The target is a bacterial protein annotated as "ABC transporter related".

Target sequence: MHGPHPGNRHTPADAAIEFSVVSRHYGSVRAVDAVSLRIDRGEFFSMLGPSGSGKTTCLRLIAGFEQPDGGAVRLNGKEVNRVPPYERDVNTVFQDYALFPHLSVIENVEYGLRAKGIAGNEARQRAGVALEQVALSGYGERRPAQLSGGQRQRVALARAIVNRPSVLLLDEPLGSLDLRLREQMQTELRKLHRQLGITFVYVTHDQQEAMSMSDRVAVFSRGRIEQVDTPRTLYKQPVSSFVAEFVGGSNILRADLAKKAGGRGTEILSIRPEQIDVLACDVISRDGCVGLAGTLANIQYQGANSRYEVDVGGQMLVAQFPSGKEPNGVAIGEPVQLAWLGSDAVRLDR

Starting minibinder sequence: MKFEEKIRKLLEKFEYLDEELIDFYVKWFEKFEDDYEEAYKEFKEENDTDDEEDIDEFFDRYQLTALQYDEPLIQRLFKKWKKSQ

Predicted structure:
Amino acid sequence: MHGPHPGNRHTPADAAIEFSVVSRHYGSVRAVDAVSLRIDRGEFFSMLGPSGSGKTTCLRLIAGFEQPDGGAVRLNGKEVNRVPPYERDVNTVFQDYALFPHLSVIENVEYGLRAKGIAGNEARQRAGVALEQVALSGYGERRPAQLSGGQRQRVALARAIVNRPSVLLLDEPLGSLDLRLREQMQTELRKLHRQLGITFVYVTHDQQEAMSMSDRVAVFSRGRIEQVDTPRTLYKQPVSSFVAEFVGGSNILRADLAKKAGGRGTEILSIRPEQIDVLACDVISRDGCVGLAGTLANIQYQGANSRYEVDVGGQMLVAQFPSGKEPNGVAIGEPVQLAWLGSDAVRLDR
Amino acid sequence: MKFEEKIRKLLEKFEYLDEELIDFYVKWFEKFEDDYEEAYKEFKEENDTDDEEDIDEFFDRYQLTALQYDEPLIQRLFKKWKKSQ
Repeated sequence: MHGPHPGNRHTPADAAIEFSVVSRHYGSVRAVDAVSLRIDRGEFFSMLGPSGSGKTTCLRLIAGFEQPDGGAVRLNGKEVNRVPPYERDVNTVFQDYALFPHLSVIENVEYGLRAKGIAGNEARQRAGVALEQVALSGYGERRPAQLSGGQRQRVALARAIVNRPSVLLLDEPLGSLDLRLREQMQTELRKLHRQLGITFVYVTHDQQEAMSMSDRVAVFSRGRIEQVDTPRTLYKQPVSSFVAEFVGGSNILRADLAKKAGGRGTEILSIRPEQIDVLACDVISRDGCVGLAGTLANIQYQGANSRYEVDVGGQMLVAQFPSGKEPNGVAIGEPVQLAWLGSDAVRLDR
Repeated sequence: MKFEEKIRKLLEKFEYLDEELIDFYVKWFEKFEDDYEEAYKEFKEENDTDDEEDIDEFFDRYQLTALQYDEPLIQRLFKKWKKSQ
């Protein structure tokens, strides 16, 4: 295949999951509102958004725990709208891991194999391999009550992968872990995905998790997808102020402030904190730069970076600097100028 | 809400489960009620919660997991039981 044009030269990868104008309602609430989405086979795909945005409902529609009110859900090209969860080639890891408390670790992992009639010695052997894949060799005889949260998560992962599903669904799986363990598990999840080669669908409200692990991310808002792109494109080319703000915390300039900053008509401007310079008010700005006057309200030292908060007409704007590169000649409470290259701003119509 | 009522409430959401199968599924899980009550107690302690919504969500996730993995076995046991009637 040569390029996106012409004829049949652009053939997308086989879709593992496809939503065709899918809706799901709970009374008057449109939890999922005419969503169309394609997830490729073998992709690490994240659904990112705030609580109530529709991402968890989409996960449940894939798993068969919910049925769509409209549209079609397809798994590997086959419509599954009325296929029960246990007939779908999909396993789910929930936030609380949902290990069977009456079973040992190895019994939890082998469970689905034994339920399908695989011989006990083969099921145990395959479960042992899966435990090794999640770095829990030797834990087979323990009970869930004897495990840390991170260890329970690894057992749930082993259980979910042992029967080699085509799709693994992960529902905020790191939400119960402390920050350091969360970062460690992100690395391990990426490694596991690479080893298995199956499709991962990762549901999270944490943009850092989605951006660090995913091939593509869908940003959800109010039951709809705002944008689907690679992490880099979401950061550099957000399609709306919602995406710009939710992914990486961009400064959003609207109305009069946008016009003062070089916006045209009703344009909204998005400018990232790392692209803004903070200057003493008597410093002459360079050609090609846009400037806004404000008052330095706060400085937060964060180790590798320093965060400067500037009050511009009642709106707080943020600039960020590597430590050792902070601006000179500015102090909290003093007038300052914010400056950035005009070409660095992203122009948005919403 | 009682253990049986929580299981039945969840299972009744699924159109493909008839009432007789739901009754059998409920009996299947009642065998393990003590184990689930222990897991529930540990969940409350780890999360420092008495919030009924959190507790109901925890229980539902266990049952959804069970539905995902157990159904082939439960269907076989149900058919065997039905023939013995």

All structures and binding effects here are computed estimates that only experiments could confirm.

## Mutant 1: positions 58 and 68

What happens when the starting binder receives F58R and Q68D?

Prediction: Binding is weaker, and the starting sequence remains the working design. In its third helix, Phe58 packs against target Asp96, while Gln68 lies against target Asn91 and hydrogen-bonds to Thr92. The shorter aspartate may not reach that partner, but the mutant cannot be placed reliably on the target, and neither change can be singled out.

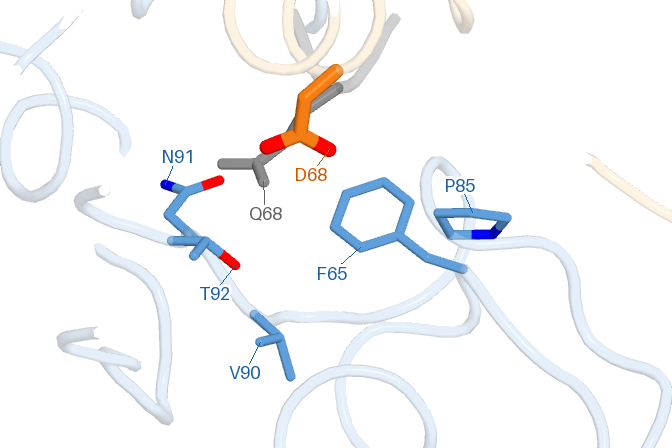
Q68D near target Asn91 and Thr92, with the old side chain gray, the new one orange and target residues blue. The close-ups each come from a single predicted structure, whose polar contacts are dashed; the discussion ignores those that don't recur across predictions.

## Mutant 2: positions 64 and 72

How does the binder respond to L64F and P72M?

Prediction: The pair underperforms in silico and is dropped. In helix 3, binder Leu64 rests on target Phe65 and Phe94, and binder Pro72 only grazes target Ala115. A rigid ring might fit between the phenylalanines less easily than leucine, though no dependable model of the complex shows this.

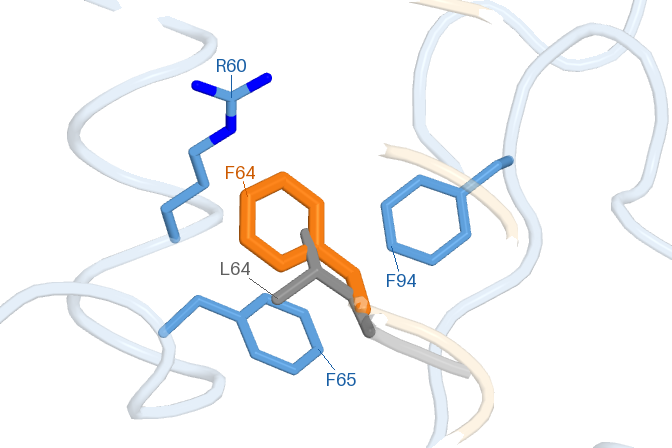
L64F with target Arg60, Phe65 and Phe94.

## Mutant 3: position 67

What does L67Y do on its own?

Prediction: It is tolerated, with no clear gain, and is not kept. Binder Leu67, in helix 3, just brushes target Pro85 and Tyr86. Tyrosine offers more surface for packing, but this mutant's position on the target is too uncertain to say whether it is used.

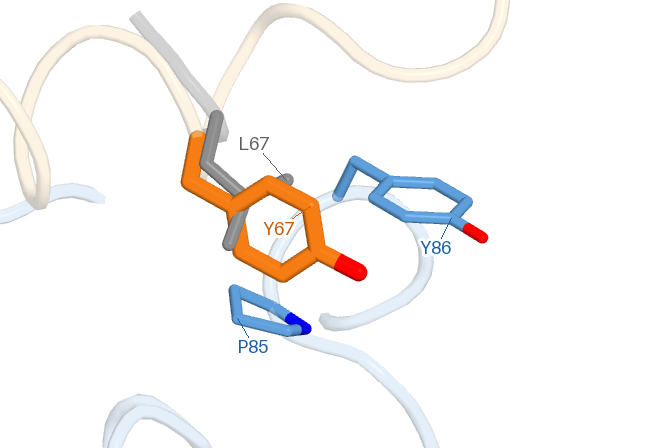
L67Y beside target Pro85 and Tyr86.

## Mutant 4: positions 54 and 62

What is the effect of D54E with Y62F, both in helix 3?

Prediction: Binding is stronger, and this becomes the working design. Binder residue 54 has no lasting target contact in either form. Phe62 keeps the tyrosine's packing on target Ala98, Leu99 and Pro101 but loses its hydrogen bond to the Leu99 backbone, suggesting that a plain ring suffices on this nonpolar patch. Elsewhere, binder Tyr16 gains a hydrogen bond to the target's Gly64 backbone. The credit belongs to the pair.

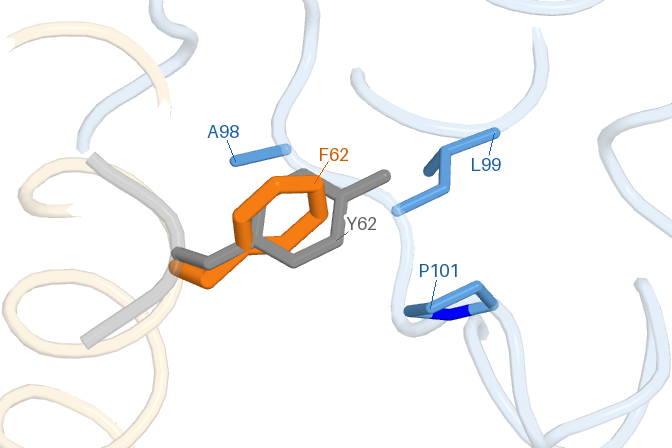
Y62F with target Ala98, Leu99 and Pro101.

## Mutant 5: positions 36, 65 and 76

How do Y36I, T65F and R76D fare together?

Prediction: They are highly damaging and are discarded. In the working design, Tyr36 in helix 2 packs on target Pro101 and His102. In helix 3, Thr65 meets target Phe100, and Arg76 hydrogen-bonds to the backbone of target Arg114 and Ala115. Crowding by a large ring at binder position 65 is one possible cause, but the mutant has no trustworthy bound arrangement.

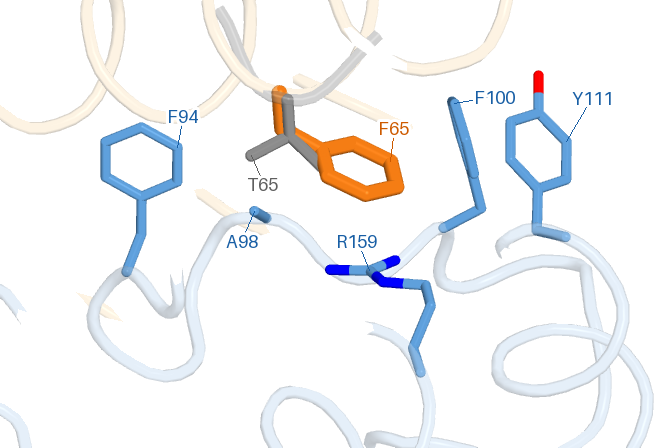
T65F among target Phe94, Ala98, Phe100, Tyr111 and Arg159.

## Mutant 6: position 13

Does K13R, in helix 1, make a difference?

Prediction: The effect is about neutral, so the working design keeps Lys13. That lysine has no persistent target partner, whereas arginine forms a salt bridge with target Glu66. An exposed charge pair may add little because water already solvates both partners well.

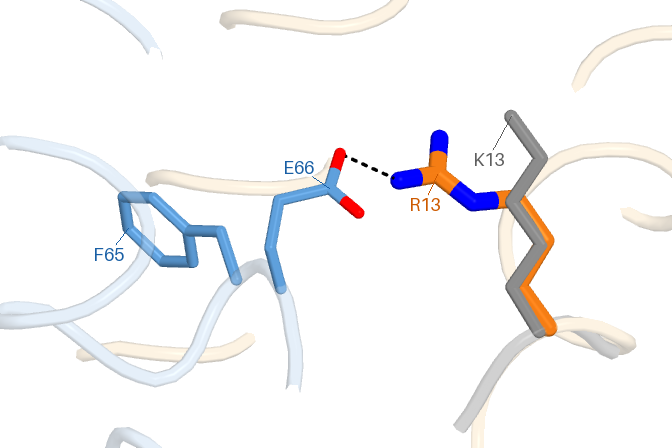
K13R near target Phe65 and Glu66.

## Mutant 7: positions 10, 70 and 76

What follows from combining L10F, D70S and R76E?

Prediction: A large gain, and all three enter the working design. Binder residue 10, in helix 1, has no stable target contact before or after. In helix 3, Ser70 preserves the aspartate's hydrogen bond to target Tyr111 with less packing and no charge, while Glu76 gives up the arginine's bonds to the target backbone.

Elsewhere, binder Asp35 gains a hydrogen bond to target His102, binder Glu38 packs on target Pro101, and binder Asp60 pairs with target Arg60. Some contacts disappear, including the salt bridge from binder Glu15 to target Arg82. The binder may sit more favorably overall, but no individual change can be credited.

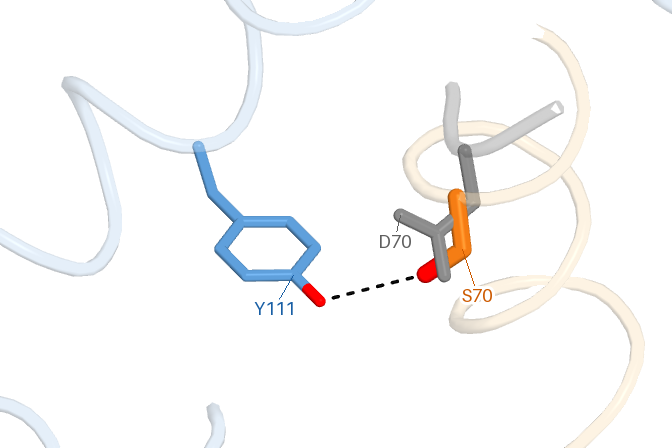
D70S beside target Tyr111.

## Mutant 8: position 66

What does A66F do in helix 3?

Prediction: The effect is strongly negative, and the change is rejected. Both alanine and phenylalanine pack on target Phe100, but the mutant loses the contacts of binder Glu38 with target Pro101 and binder Asp60 with target Arg60. The ring may be too bulky, shifting the binder.

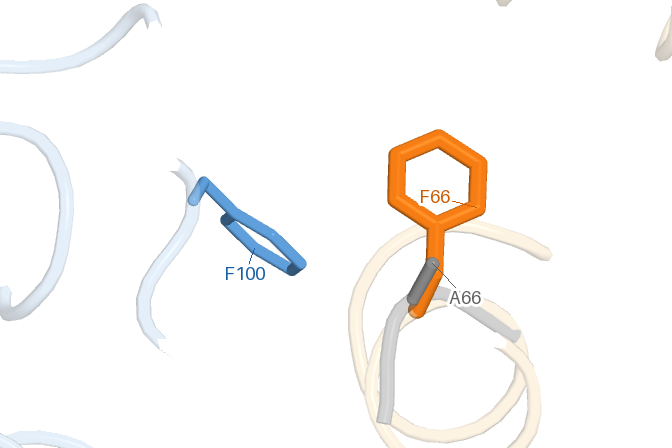
A66F next to target Phe100.

## Mutant 9: positions 43, 46 and 69

How does the binder take F43R, E46D and Y69F?

Prediction: Binding is much weaker, and none is retained. In helix 2, residue 43 only skims target Asp96 in either form, and shortening Glu46 removes its salt bridge with target Arg152. In helix 3, Phe69 keeps the tyrosine's packing on target Tyr111, Gly112 and Arg159 and adds Asn91 and Ala160. With that site still filled, the helix 2 changes are plausible culprits, though neither is tested alone.

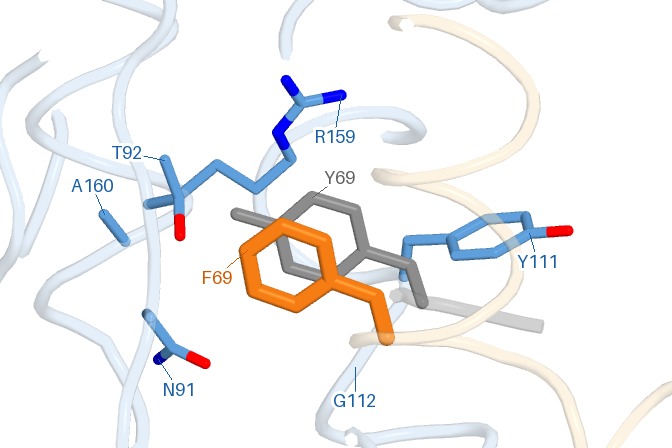
Y69F among target Asn91, Tyr111, Gly112, Arg159 and Ala160.

## Mutant 10: positions 14, 69 and 75

What comes of F14W, Y69L and Q75M?

Prediction: This set underperforms badly in silico and is left behind. Trp14, in a binder loop, keeps the packing on target Phe65 and also reaches Pro85, but neighboring binder Tyr16 loses that proline. In helix 3, Leu69 holds target Tyr111 and Arg159 but not Gly112, and Met75 loses the glutamine's packing and hydrogen bond with target Tyr86. Any of these losses could contribute.

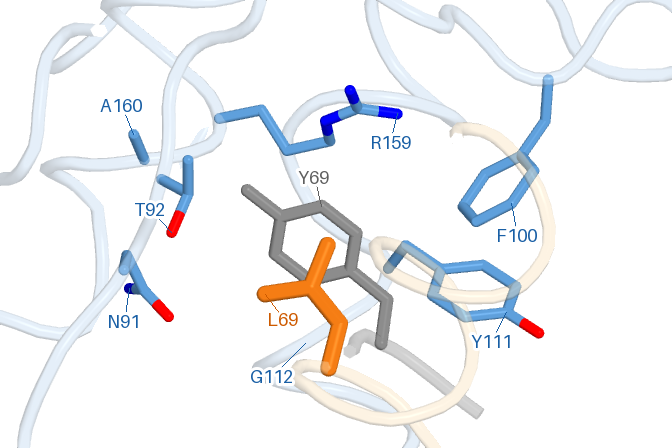
Y69L with target Tyr111, Gly112 and Arg159.

## Mutant 11: position 60

Does D60E, in helix 3, alter the outcome?

Prediction: It brings a large loss, so Asp60 stays. The salt bridge with target Arg60 survives, but binder Asp35 loses its hydrogen bond to target His102, and binder Glu38 and Arg61 lose packing on target Pro101 and Gln95, respectively. Accommodating the longer side chain may displace the binder, although the contacts explain the size of the effect poorly.

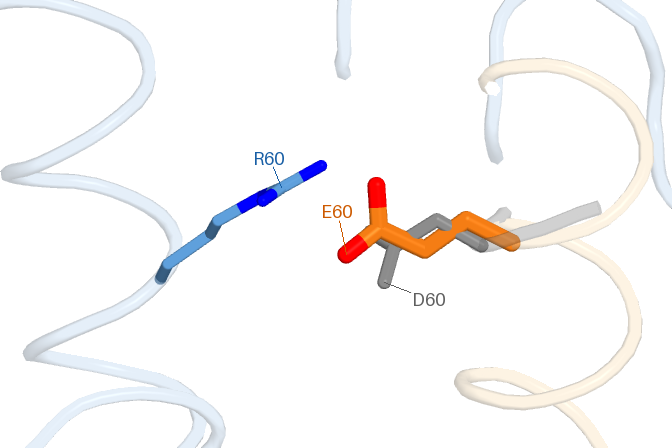
D60E beside target Arg60.

## Mutant 12: position 66

What is the effect of A66V?

Prediction: It is advantageous and joins the working design. Valine packs on target Phe100 as alanine does, and binder Phe32 now meets that ring too, while binder Asp60 loses its salt bridge. Taken with A66F, this suggests room for a modestly larger nonpolar group but not an aromatic ring.

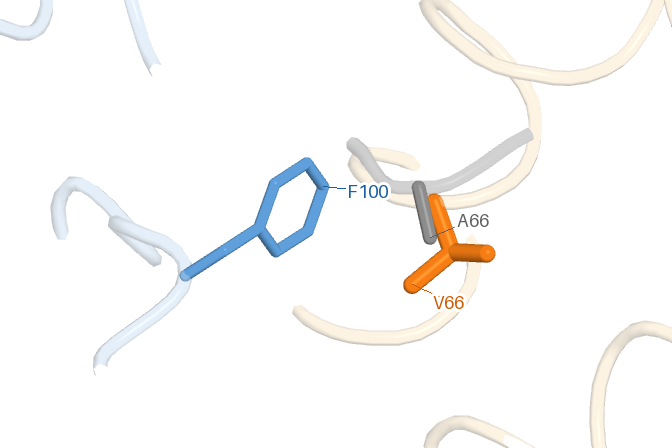
A66V next to target Phe100.

## Mutant 13: positions 60, 66 and 69

How do D60E, V66F and Y69F behave together in helix 3?

Prediction: The effect is strongly negative, and the working design stands. Binder Glu60 restores the salt bridge to target Arg60, but binder Phe66 hardly reaches target Phe100, and binder Phe32 loses it. Binder Phe69 keeps target Arg159 while trading Tyr111 and Gly112 for Asn91 and Phe100. The result fits the earlier predicted losses with Glu60 and Phe66 separately.

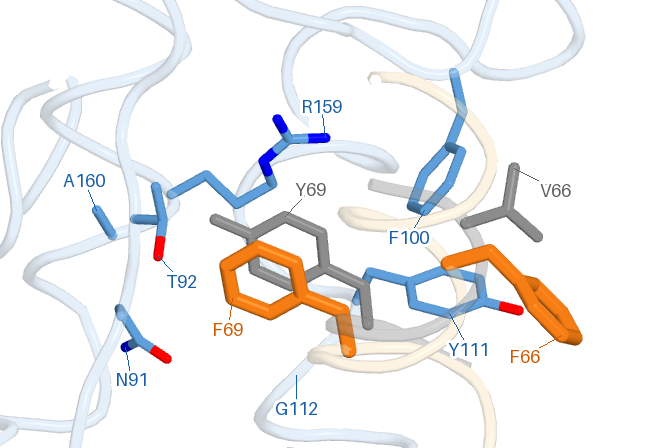
Y69F and V66F near target Asn91, Phe100, Tyr111 and Arg159.

## Mutant 14: position 4

What does E4S do in helix 1?

Prediction: Binding is far weaker, and Glu4 is retained. Neither side chain has a lasting target contact, so the interface offers no explanation. Serine favors helices less than glutamate does, but an effect on the binder's fold is only conjecture.

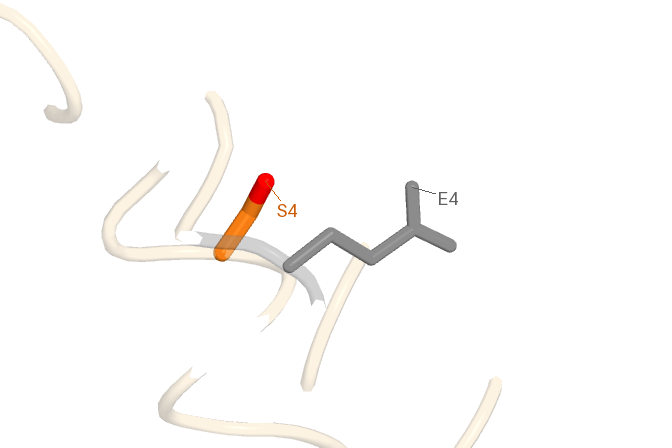
E4S, with no target residue close enough to be drawn.

## Mutant 15: positions 2, 15 and 69

What happens with K2S, E15P and Y69F?

Prediction: Binding is essentially unchanged, and the set is not adopted. In the binder's loops, residue 2 has no regular target partner in either form, and Pro15 packs on target Gln67 as glutamate does. Binder Phe69 keeps target Tyr111 and Arg159, exchanging Gly112 for Ala160. The tyrosine hydroxyl thus seems dispensable, and the losses in mutants 9 and 13 probably owe more to their other changes.

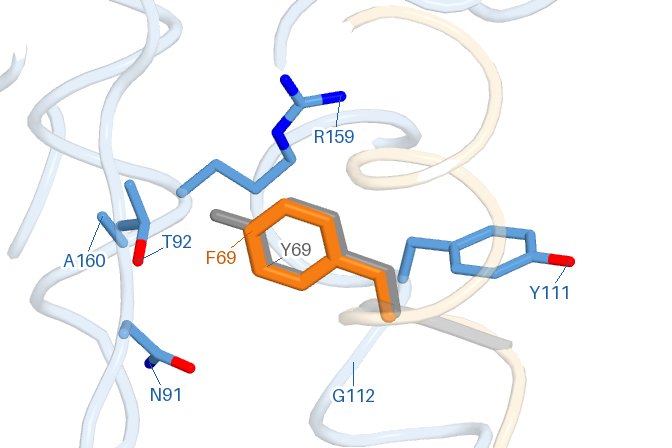
Y69F with target Tyr111, Gly112, Arg159 and Ala160.

## What the predictions favor

The best design is mutant 12, carrying L10F, D54E, Y62F, A66V, D70S and R76E. Its predicted binding is much stronger than the starting binder's, and its interface is modelled with confidence.

Final sequence: MKFEEKIRKFLEKFEYLDEELIDFYVKWFEKFEDDYEEAYKEFKEENDTDDEEEIDEFFDRFQLTVLQYSEPLIQELFKKWKKSQ

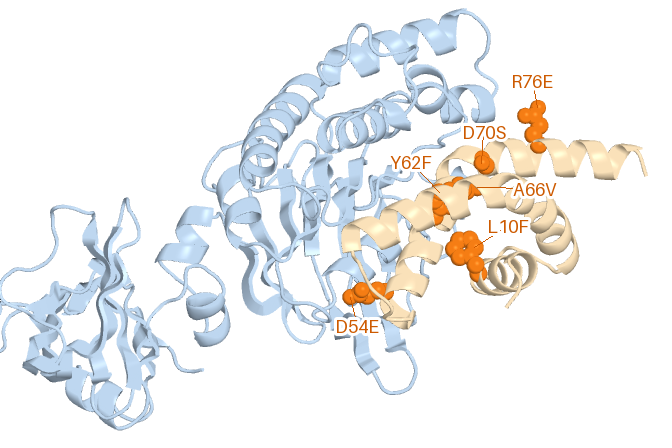
The whole final complex, with the target pale blue, the binder pale orange and side chains that differ from the start as orange spheres.

Binder helix 3 carries most of the modelled interface. The predictions favor a medium-sized nonpolar side chain, valine, at position 66 against target Phe100, a phenylalanine at 62 by target Ala98, and an aromatic ring at 69 against target Tyr111 and Arg159. Binder Leu64 covers target Phe65 and Phe94, and Thr65 lies against target Ala98. Polar contacts come from binder Arg61 to target Asp96, Gln68 to the target's Thr92 backbone and, in helix 2, Asp35 to target His102. The binder's loop aromatics Phe14 and Tyr16 cover target Phe65 and the Pro84 to Tyr86 stretch, respectively.

The single changes to avoid in the binder are phenylalanine at 66, glutamate at 60 and serine at 4. Bulky rings at 64 or 65 and leucine at 69 are suspect, though tested only in combination. Overall, the predictions favor a close fit around target Phe100 over added salt bridges to target Glu66 or Arg60.